# Designing a minibinder for holo-[acyl-carrier-protein] synthase

The target is holo-[acyl-carrier-protein] synthase from Alicyclobacillaceae.

Target sequence: MSAEGETGVILGMGTDVVEIHRIRQAYERYGERLLLRVLAPGELAAAARMVEPRRIEYLAGRFAAKEALAKAAGMGLGRLRMAAVEVRLTPSGLTAVWLDAGMAQAFAGEAWHVSIAHGRTVAVATAIRERRDGAETSGRART

Starting binder sequence: HHFDSLRELLQETERNLIRRVLPRNGNPAAAERIRDELRRFLERVEAEQDEEEEFDPDDDSEEGLDAQMRYIRRFQ

Predicted structure:
């Protein structure tokens, strides 16, 4: 125990890259079915208001972000139901909102941070899973 | 190739997350952990073979969609 007992603890991290042309190819073939597999309801509503190429780029970023989140969660490849997590913008940046009740319970009290960047041909995402430490081991002294 | 621009994009996500997770008084060890994640990811991508996964482009089934999604995941 030290002064560091009050800082957050990184429990996991994940990184992913998605080639945008692969998303476009899949979207051309499967259309809305792909959107429904990847996007949570709020994200689907946002995508519905977009025009190309923004919608394809958005989908690529969200796919990469959800793969990065799955890695940060310690899940095997392809195990995360992507539509059951929303990548949501807050004042502090992109977070994860777990819509599946079991996952929401499993990750209770944890903070999730997401960053997405787009280049011309790829979208990349990094996710950090953090537990806020100082509230637990010494009891909750609140003021 | 993808690797040069990939490094720059990943560094951008790294900087954004360091700024959020380790604000004004952040722990240098945590920033190094985030940078190490990027380095290890790039090493995994460079080590993977650049082979196209086979899938049937005419397959409309749910199994076809699953295969297409695995194709998208190739650099993981």
């Amino acid at each position: 125990m030290s002064a560091e007992g009050e800082t957050g603890v990184i429990l996991g991290m994940g990184t992913d890259v998605v080639e945008i042309h692969r998303i476009r190819q899949a979207y051309e073939r499967y259309g809305e079915r792909l959107l429904l597999r990847v996007l949570a309801p709020g994200e689907l509503a946002a995508a519905a208001r977009m025009v190309e190429p923004r919608r394809i780029e958005y989908l690529a970023g969200r796919f990469a972000a959800k793969e990065a989140l799955a890695k940060a969660a310690g899940m095997g490849l392809g195990r995360l139901r992507m539509a059951a997590v929303e990548v949501r913008l807050t004042p502090s940046g992109l977070t994860a909102v777990w819509l599946d009740a079991g996952m929401a319970q499993a990750f209770a009290g944890e903070a999730w941070h997401v960053s997405i960047a787009h280049g011309r041909t790829v979208a990349v995402a990094t996710a950090i899973r953090e537990r806020r430490d100082g509230a637990e081991t010494s009891g909750r002294a609140r003021t | 190739h993808h690797f040069d621009s990939l490094r720059e994009l990943l560094q951008e996500t790294e900087r954004n997350l360091i700024r959020r997770v380790l604000p004004r008084n952040g722990n240098p060890a945590a920033a190094e952990r985030i940078r190490d994640e990027l380095r290890r990811f790039l090493e995994r991508v460079e080590a993977e073979q650049d082979e196209e996964e086979e899938f049937d482009p005419d397959d409309d089934s749910e199994e076809g969609l699953d295969a297409q999604m695995r194709y998208i995941r190739r650099f993981q």

All structures and binding outcomes here are computed predictions, not measurements.

## Design 1

Q: How does the starting binder, our first baseline, respond to L to Y at position 9, L to F at 17, N to H at 27 and E to R at 37?

A: It ranks worse. In the first helix, binder Y9 gains hydrogen bonds to target S115 and T126 but leaves H118 and G119, while binder F17 loses target V114. Binder R37 trades a hydrogen bond to target T15 for one to the M13 backbone. Position 27 stays unengaged. The new bonds apparently cannot offset the disturbed packing.

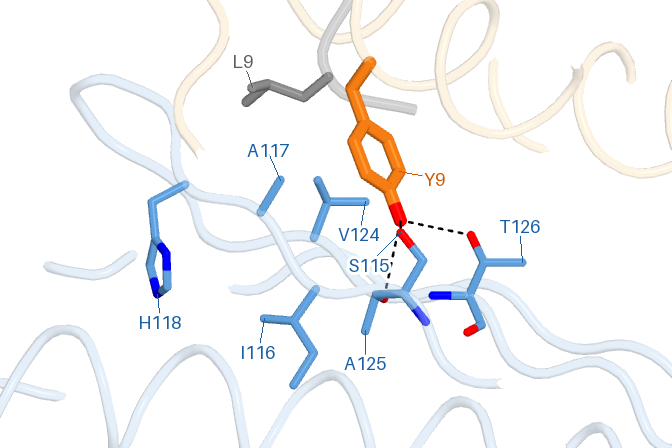
L to Y at position 9 near target S115, A117 and T126, with the old side chain gray, the new one orange and target residues blue. These views use one predicted model apiece and draw its polar contacts as dashes; the description keeps to bonds found in a majority of the models.

## Design 2

Q: What follows from F to M at position 55, E to D at 62 and Q to N at 76?

A: The ranking is about level, so the baseline stays. The shorter D62 keeps its salt bridge to target R33 but loses R37, while the binder's terminal N76 gains a hydrogen bond to target K71. These may cancel. Loop position 55 contributes little either way.

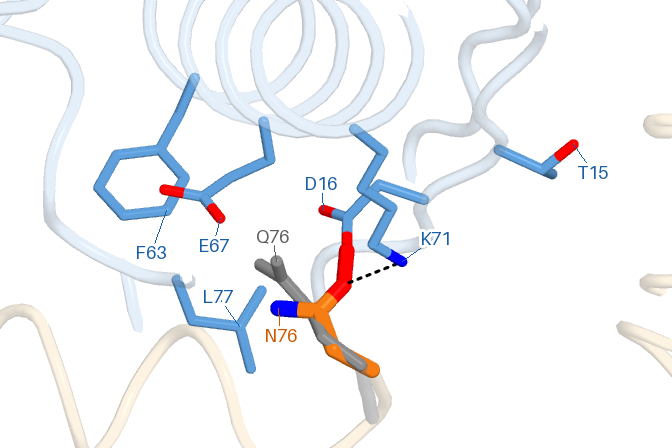
Q to N at position 76, near target K71 and L77.

## Design 3

Q: What about T to I at position 13, A to D at 30 and D to R at 36?

A: The modelled interface improves, and this becomes the baseline. Binder I13 gives up threonine's hydrogen bond to target T126 and packs against S115, A117, V124 and A125. A larger nonpolar side chain plausibly suits this mostly hydrophobic strand surface. Binder D30 also settles against target I10, while position 36 makes no lasting contact, so the credit cannot be assigned to one change.

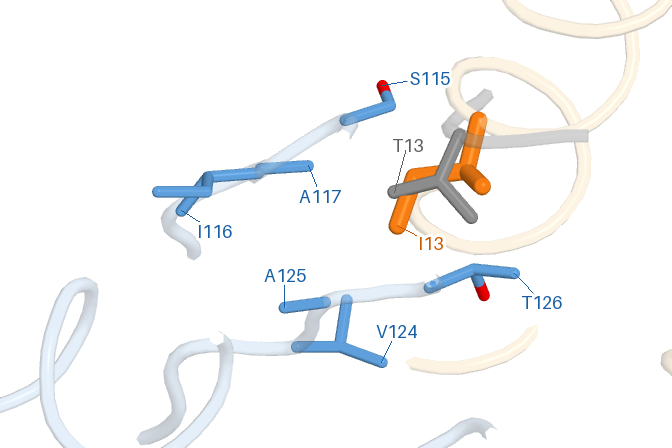
T to I at position 13, beside target S115, A117, V124 and T126.

## Design 4

Q: How does the binder fare with L to E at position 6, L to F at 38, F to Y at 55 and E to Q at 62?

A: It ranks far worse. Binder E6 puts a charge where leucine packed against target V124, and neutral Q62 loses the salt bridges to target R33 and R37. In the second helix, the bulkier F38 shifts from target T15 to M13. Binder Y55 is unengaged. Lost hydrophobic packing and charge pairing are both plausible causes.

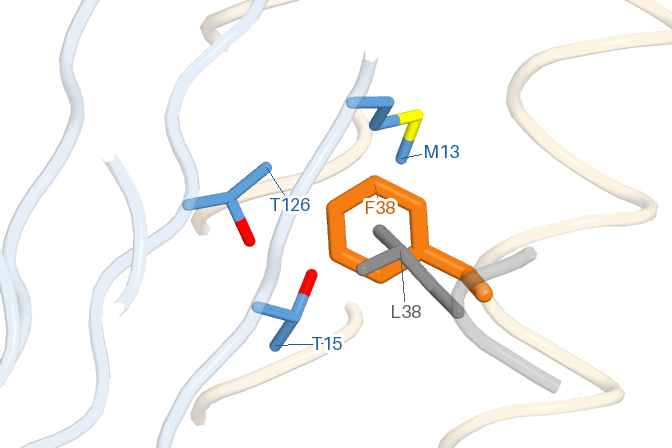
L to F at position 38, with target M13, T15 and T126.

## Design 5

Q: What happens with L to M at position 10, D to E at 59 and Q to K at 68?

A: The ranking hardly moves, and the baseline stands. Position 10 only grazes the target with either side chain. Binder E59 and K68 lose hydrogen bonds to target R29, but K68 still lies against target A26 and Y30, suggesting that packing matters more here.

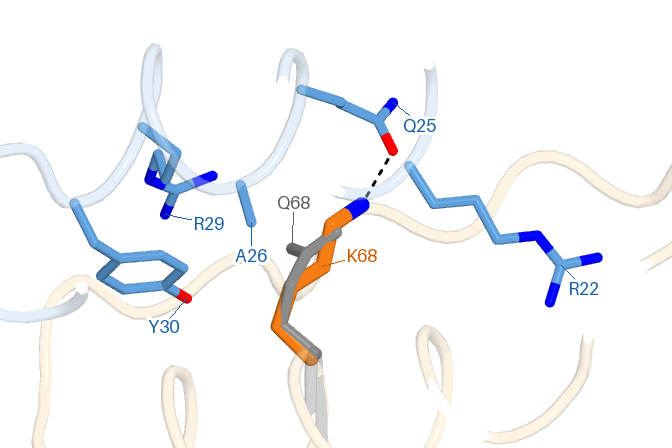
Q to K at position 68, near target A26, R29 and Y30.

## Design 6

Q: What is the effect of L to F at position 17, R to H at 20 and I to S at 72?

A: The modelled interface deteriorates. Binder R20 donated hydrogen bonds to the backbone of target S92, L94 and V114, and the shorter histidine makes none. In the third helix, small, polar S72 abandons isoleucine's packing against target V18, R22, I23 and F63. Binder F17 adds contact with target V114, which apparently cannot compensate.

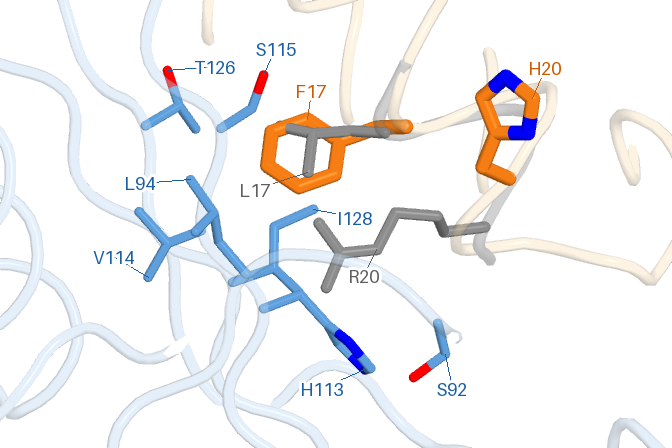
L to F at position 17 and R to H at 20, with target S92, L94, H113 and V114.

## Design 7

Q: Where do I to K at position 13, L to V at 17, I to M at 34 and F to M at 41 lead?

A: Together they are predicted to destabilize the complex greatly. Charged binder K13 loses isoleucine's packing against target V124 and A125, and the smaller V17 no longer reaches target S115 or T126. Both methionines preserve their positions' contacts, so the first helix is the likelier source of the damage.

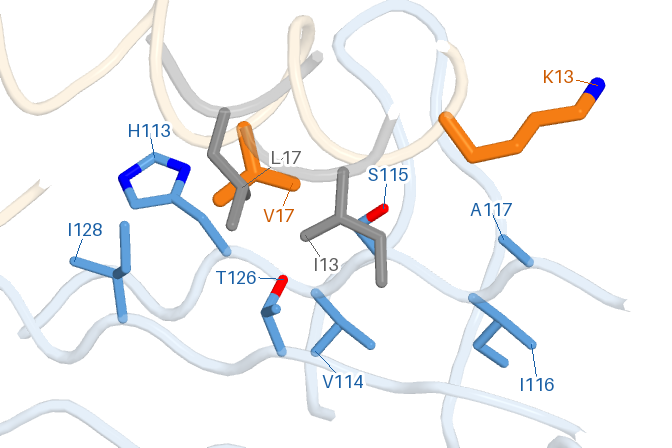
L to V at position 17 and I to K at 13, near target H113, S115, A117 and I128.

## Design 8

Q: What comes of the loop changes D to K at position 50, D to E at 58 and D to S at 59?

A: The design ranks much like the baseline, which is kept. Positions 50 and 58 have little or no target contact. Binder S59 keeps a backbone hydrogen bond to target Y30 and loses one to R29, while nearby loop residues form others. Reliance on backbone bonds may explain this tolerance.

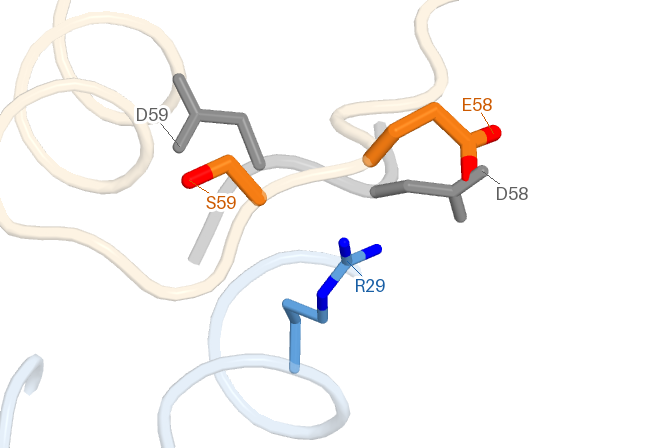
D to S at position 59 and D to E at 58, beside target R29.

## Design 9

Q: How do E to R at position 12, Y to M at 71 and Q to E at 76 compare with the baseline?

A: They rank about the same and are not kept. Position 12 remains peripheral despite its reversed charge. Binder M71 and E76 retain backbone hydrogen bonds to target R22 and K71, respectively. The lost side-chain contacts, with target R22, D16 and L77, seem to count for little.

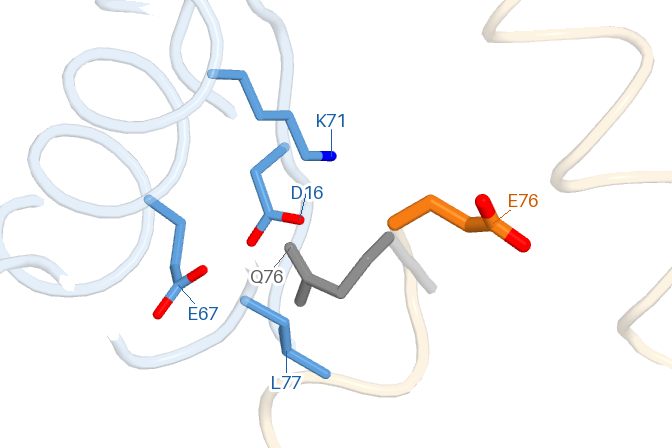
Q to E at position 76, near target D16, K71 and L77.

## Design 10

Q: What results from F to V at position 41, D to S at 60, R to G at 74 and F to V at 75?

A: This design ranks worse. Binder F41 covered target T15, D16 and V17, whereas valine reaches only T15. Binder V75 loses target V17 and E19, so both rings leave the same strand, a likely cost. Binder G74 removes a positive charge near target R22 but also the packing there, and S60 keeps its backbone hydrogen bond.

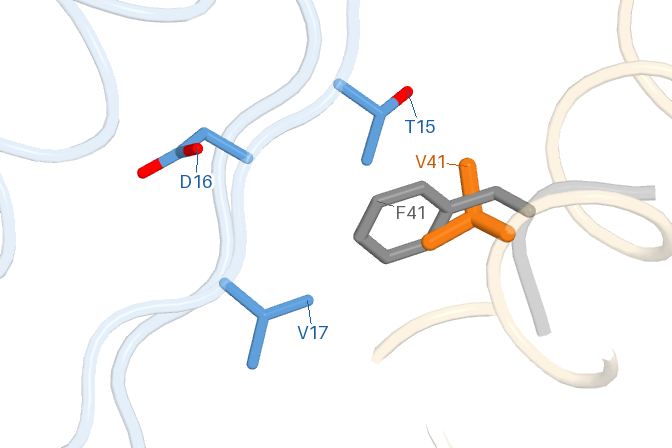
F to V at position 41, against target T15, D16 and V17.

## Design 11

Q: How does the binder respond to R to F at position 33, E to S at 37 and S to K at 61?

A: The modelled interface is essentially unchanged in rank, and the baseline remains. Binder F33 loses a hydrogen bond to the target I10 backbone but packs against I10 and M13, perhaps an even trade. Binder S37 still touches target M13, and position 61 had little contact to lose.

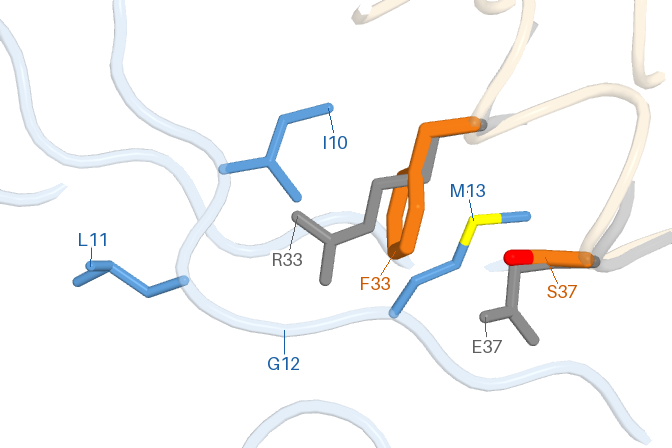
R to F at position 33 and E to S at 37, near target I10 and M13.

## Design 12

Q: What about R to D at position 24, N to W at 25, E to D at 62 and R to T at 73?

A: The ranking holds steady, as does the baseline. Binder D24 loses both a salt bridge to target E130 and a likely repulsion from R132, while W25 gains packing against target V9 and E130. Binder D62 again loses target R37. Binder T73 leaves target F63 and replaces a salt bridge to E67 with a hydrogen bond. Gains and losses seem to balance.

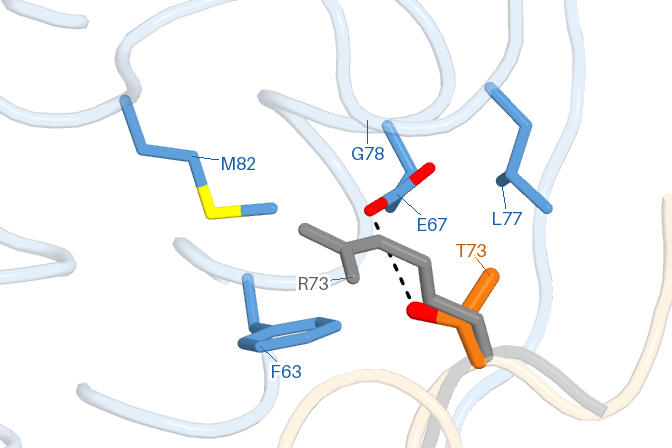
R to T at position 73, near target F63 and E67.

## Design 13

Q: What follows from S to E at position 5, R to S at 24, E to V at 53 and Q to M at 68?

A: These changes are predicted to stabilize the complex and become the new baseline. Unlike the unengaged serine, binder E5 reaches the target's G119 to V122 turn, hydrogen bonding to T121 and the backbone of R120 and T121. Binder S24 gives up the salt bridge to target E130 but replaces a like-charge encounter with R132 by a hydrogen bond. Binder M68 keeps packing against target A26 and Y30, and V53 makes no lasting contact. Positions 5 and 24 are plausible contributors, though neither is tested alone.

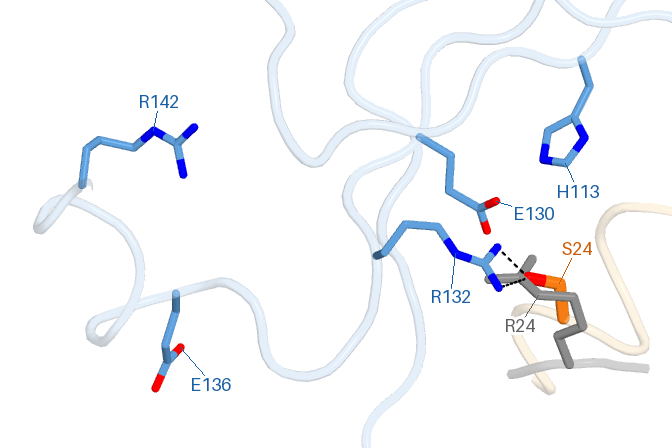
R to S at position 24, near target E130 and R132.

## Design 14

Q: What happens with L to F at position 17, R to L at 20 and M to L at 68?

A: The design ranks worse. Binder F17 and L68 retain their positions' contacts, but L20 only brushes target S92. Leucine's side chain cannot donate hydrogen bonds, so losing arginine's grip on the target backbone is the likeliest explanation, as with histidine earlier.

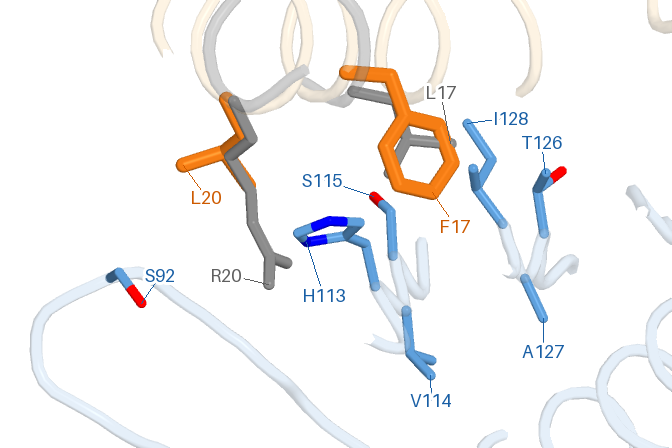
L to F at position 17 and R to L at 20, with target S92, H113 and V114.

## Design 15

Q: How does the binder fare with L to F at position 9, L to Y at 17, D to L at 58 and L to V at 65?

A: The modelled interface deteriorates sharply. Binder Y17 hydrogen bonds to the backbone of target H113 and V114 but leaves T126. Binder F9 keeps its contacts, yet I13, between the new rings, loses target A117 and V124, suggesting that they displace the helix. Binder V65 also loses target Y30 and R33, and L58 drops a backbone hydrogen bond to target R29.

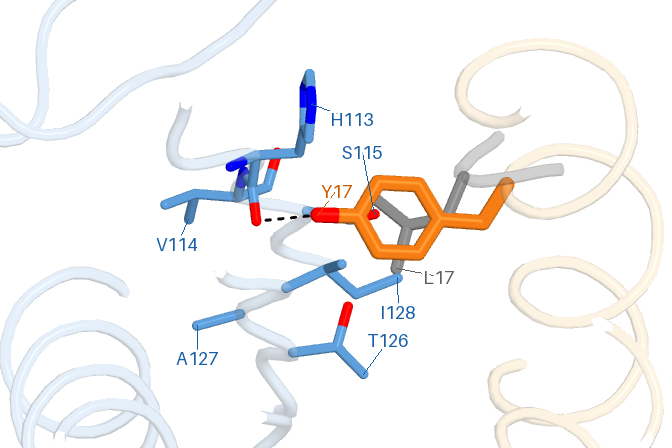
L to Y at position 17, beside target H113, V114 and T126.

## Design 16

Q: What is the effect of I to V at position 13, D to E at 60 and G to L at 64?

A: They are predicted to destabilize the complex. Binder V13, one carbon smaller, touches target S115 and T126 but loses A117, V124 and A125, so hydrophobic character alone may not suffice. Binder E60 also loses a salt bridge to target R29, and L64 loses glycine's backbone hydrogen bond to target Y30.

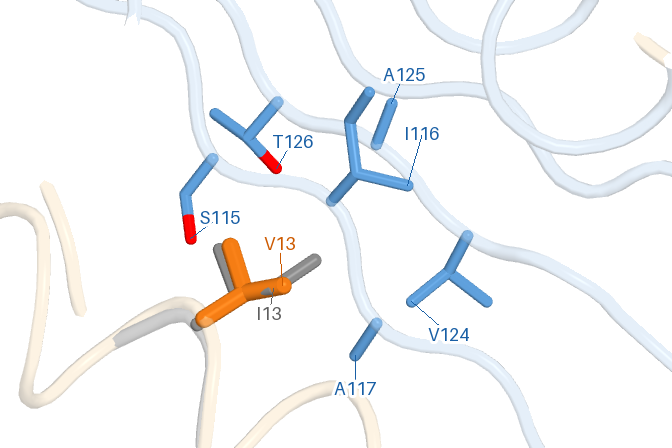
I to V at position 13, near target S115, A117, V124 and T126.

## Design 17

Q: What comes of I to Q at position 13, S to T at 61, Y to Q at 71 and I to D at 72?

A: The result ranks worse. Binder Q13 hydrogen bonds to target S115, V124 and T126 but leaves A117. Binder D72 keeps only target F63 from isoleucine's contacts and brings a negative charge near E67. Binder Q71 disengages, and T61 loses a backbone hydrogen bond to target R33. The new polar bonds apparently fail to repay these losses.

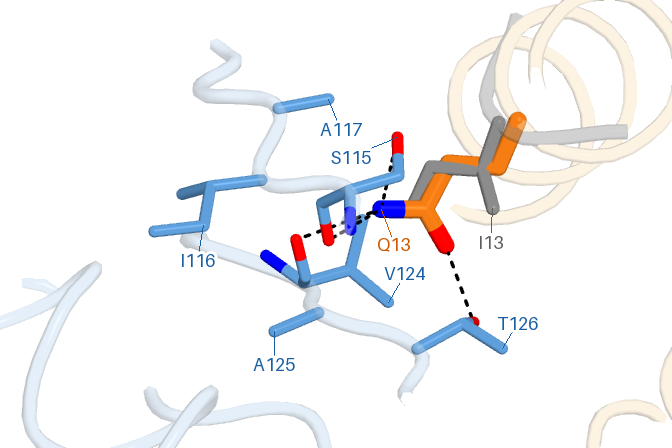
I to Q at position 13, with target S115, V124 and T126.

## What this target wants

Design 13 is the overall best. It carries the changes from design 3 along with its own, ranks better than the start and has a confidently predicted interface.

Final binder sequence: HHFDELRELLQEIERNLIRRVLPSNGNPADAERIRRELRRFLERVEAEQDEEVEFDPDDDSEEGLDAMMRYIRRFQ

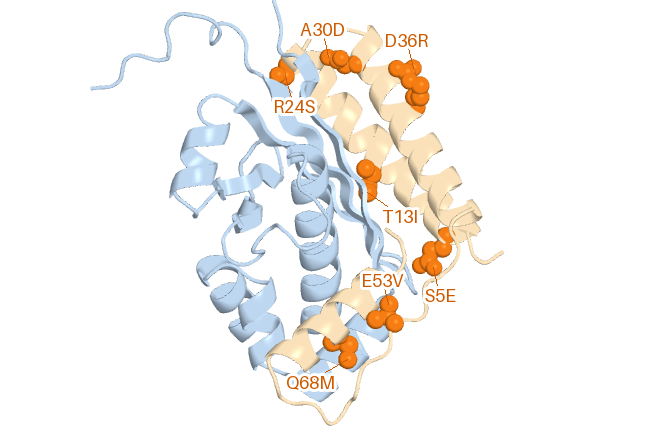
The final complex, with the target pale blue, the binder pale orange and the side chains that differ from the start as orange spheres.

Because changes come in groups, each position's preference is an inference. Along the target's strands, the predictions favor aliphatic binder residues at L6, L9, I13 and L17, with R20 bonding to the target backbone and F41 covering target T15 to V17. At the ends of the first helix, they favor E5 at the target's turn and small, neutral S24 beside target R132.

Against the target's helices, they favor hydrophobic binder L65 and I72, and an acidic residue at 62 facing target R33. Binder positions 58 and 59 in the loop, and the terminal 76, tolerate polar replacements.

The predictions argue against aromatic rings at binder positions 9 and 17, smaller side chains at 13, 17, 41 and 65, charged or polar ones at 6, 13 and 72, and replacing R20. Extra hydrogen bonds generally do not appear to make up for lost hydrophobic fit.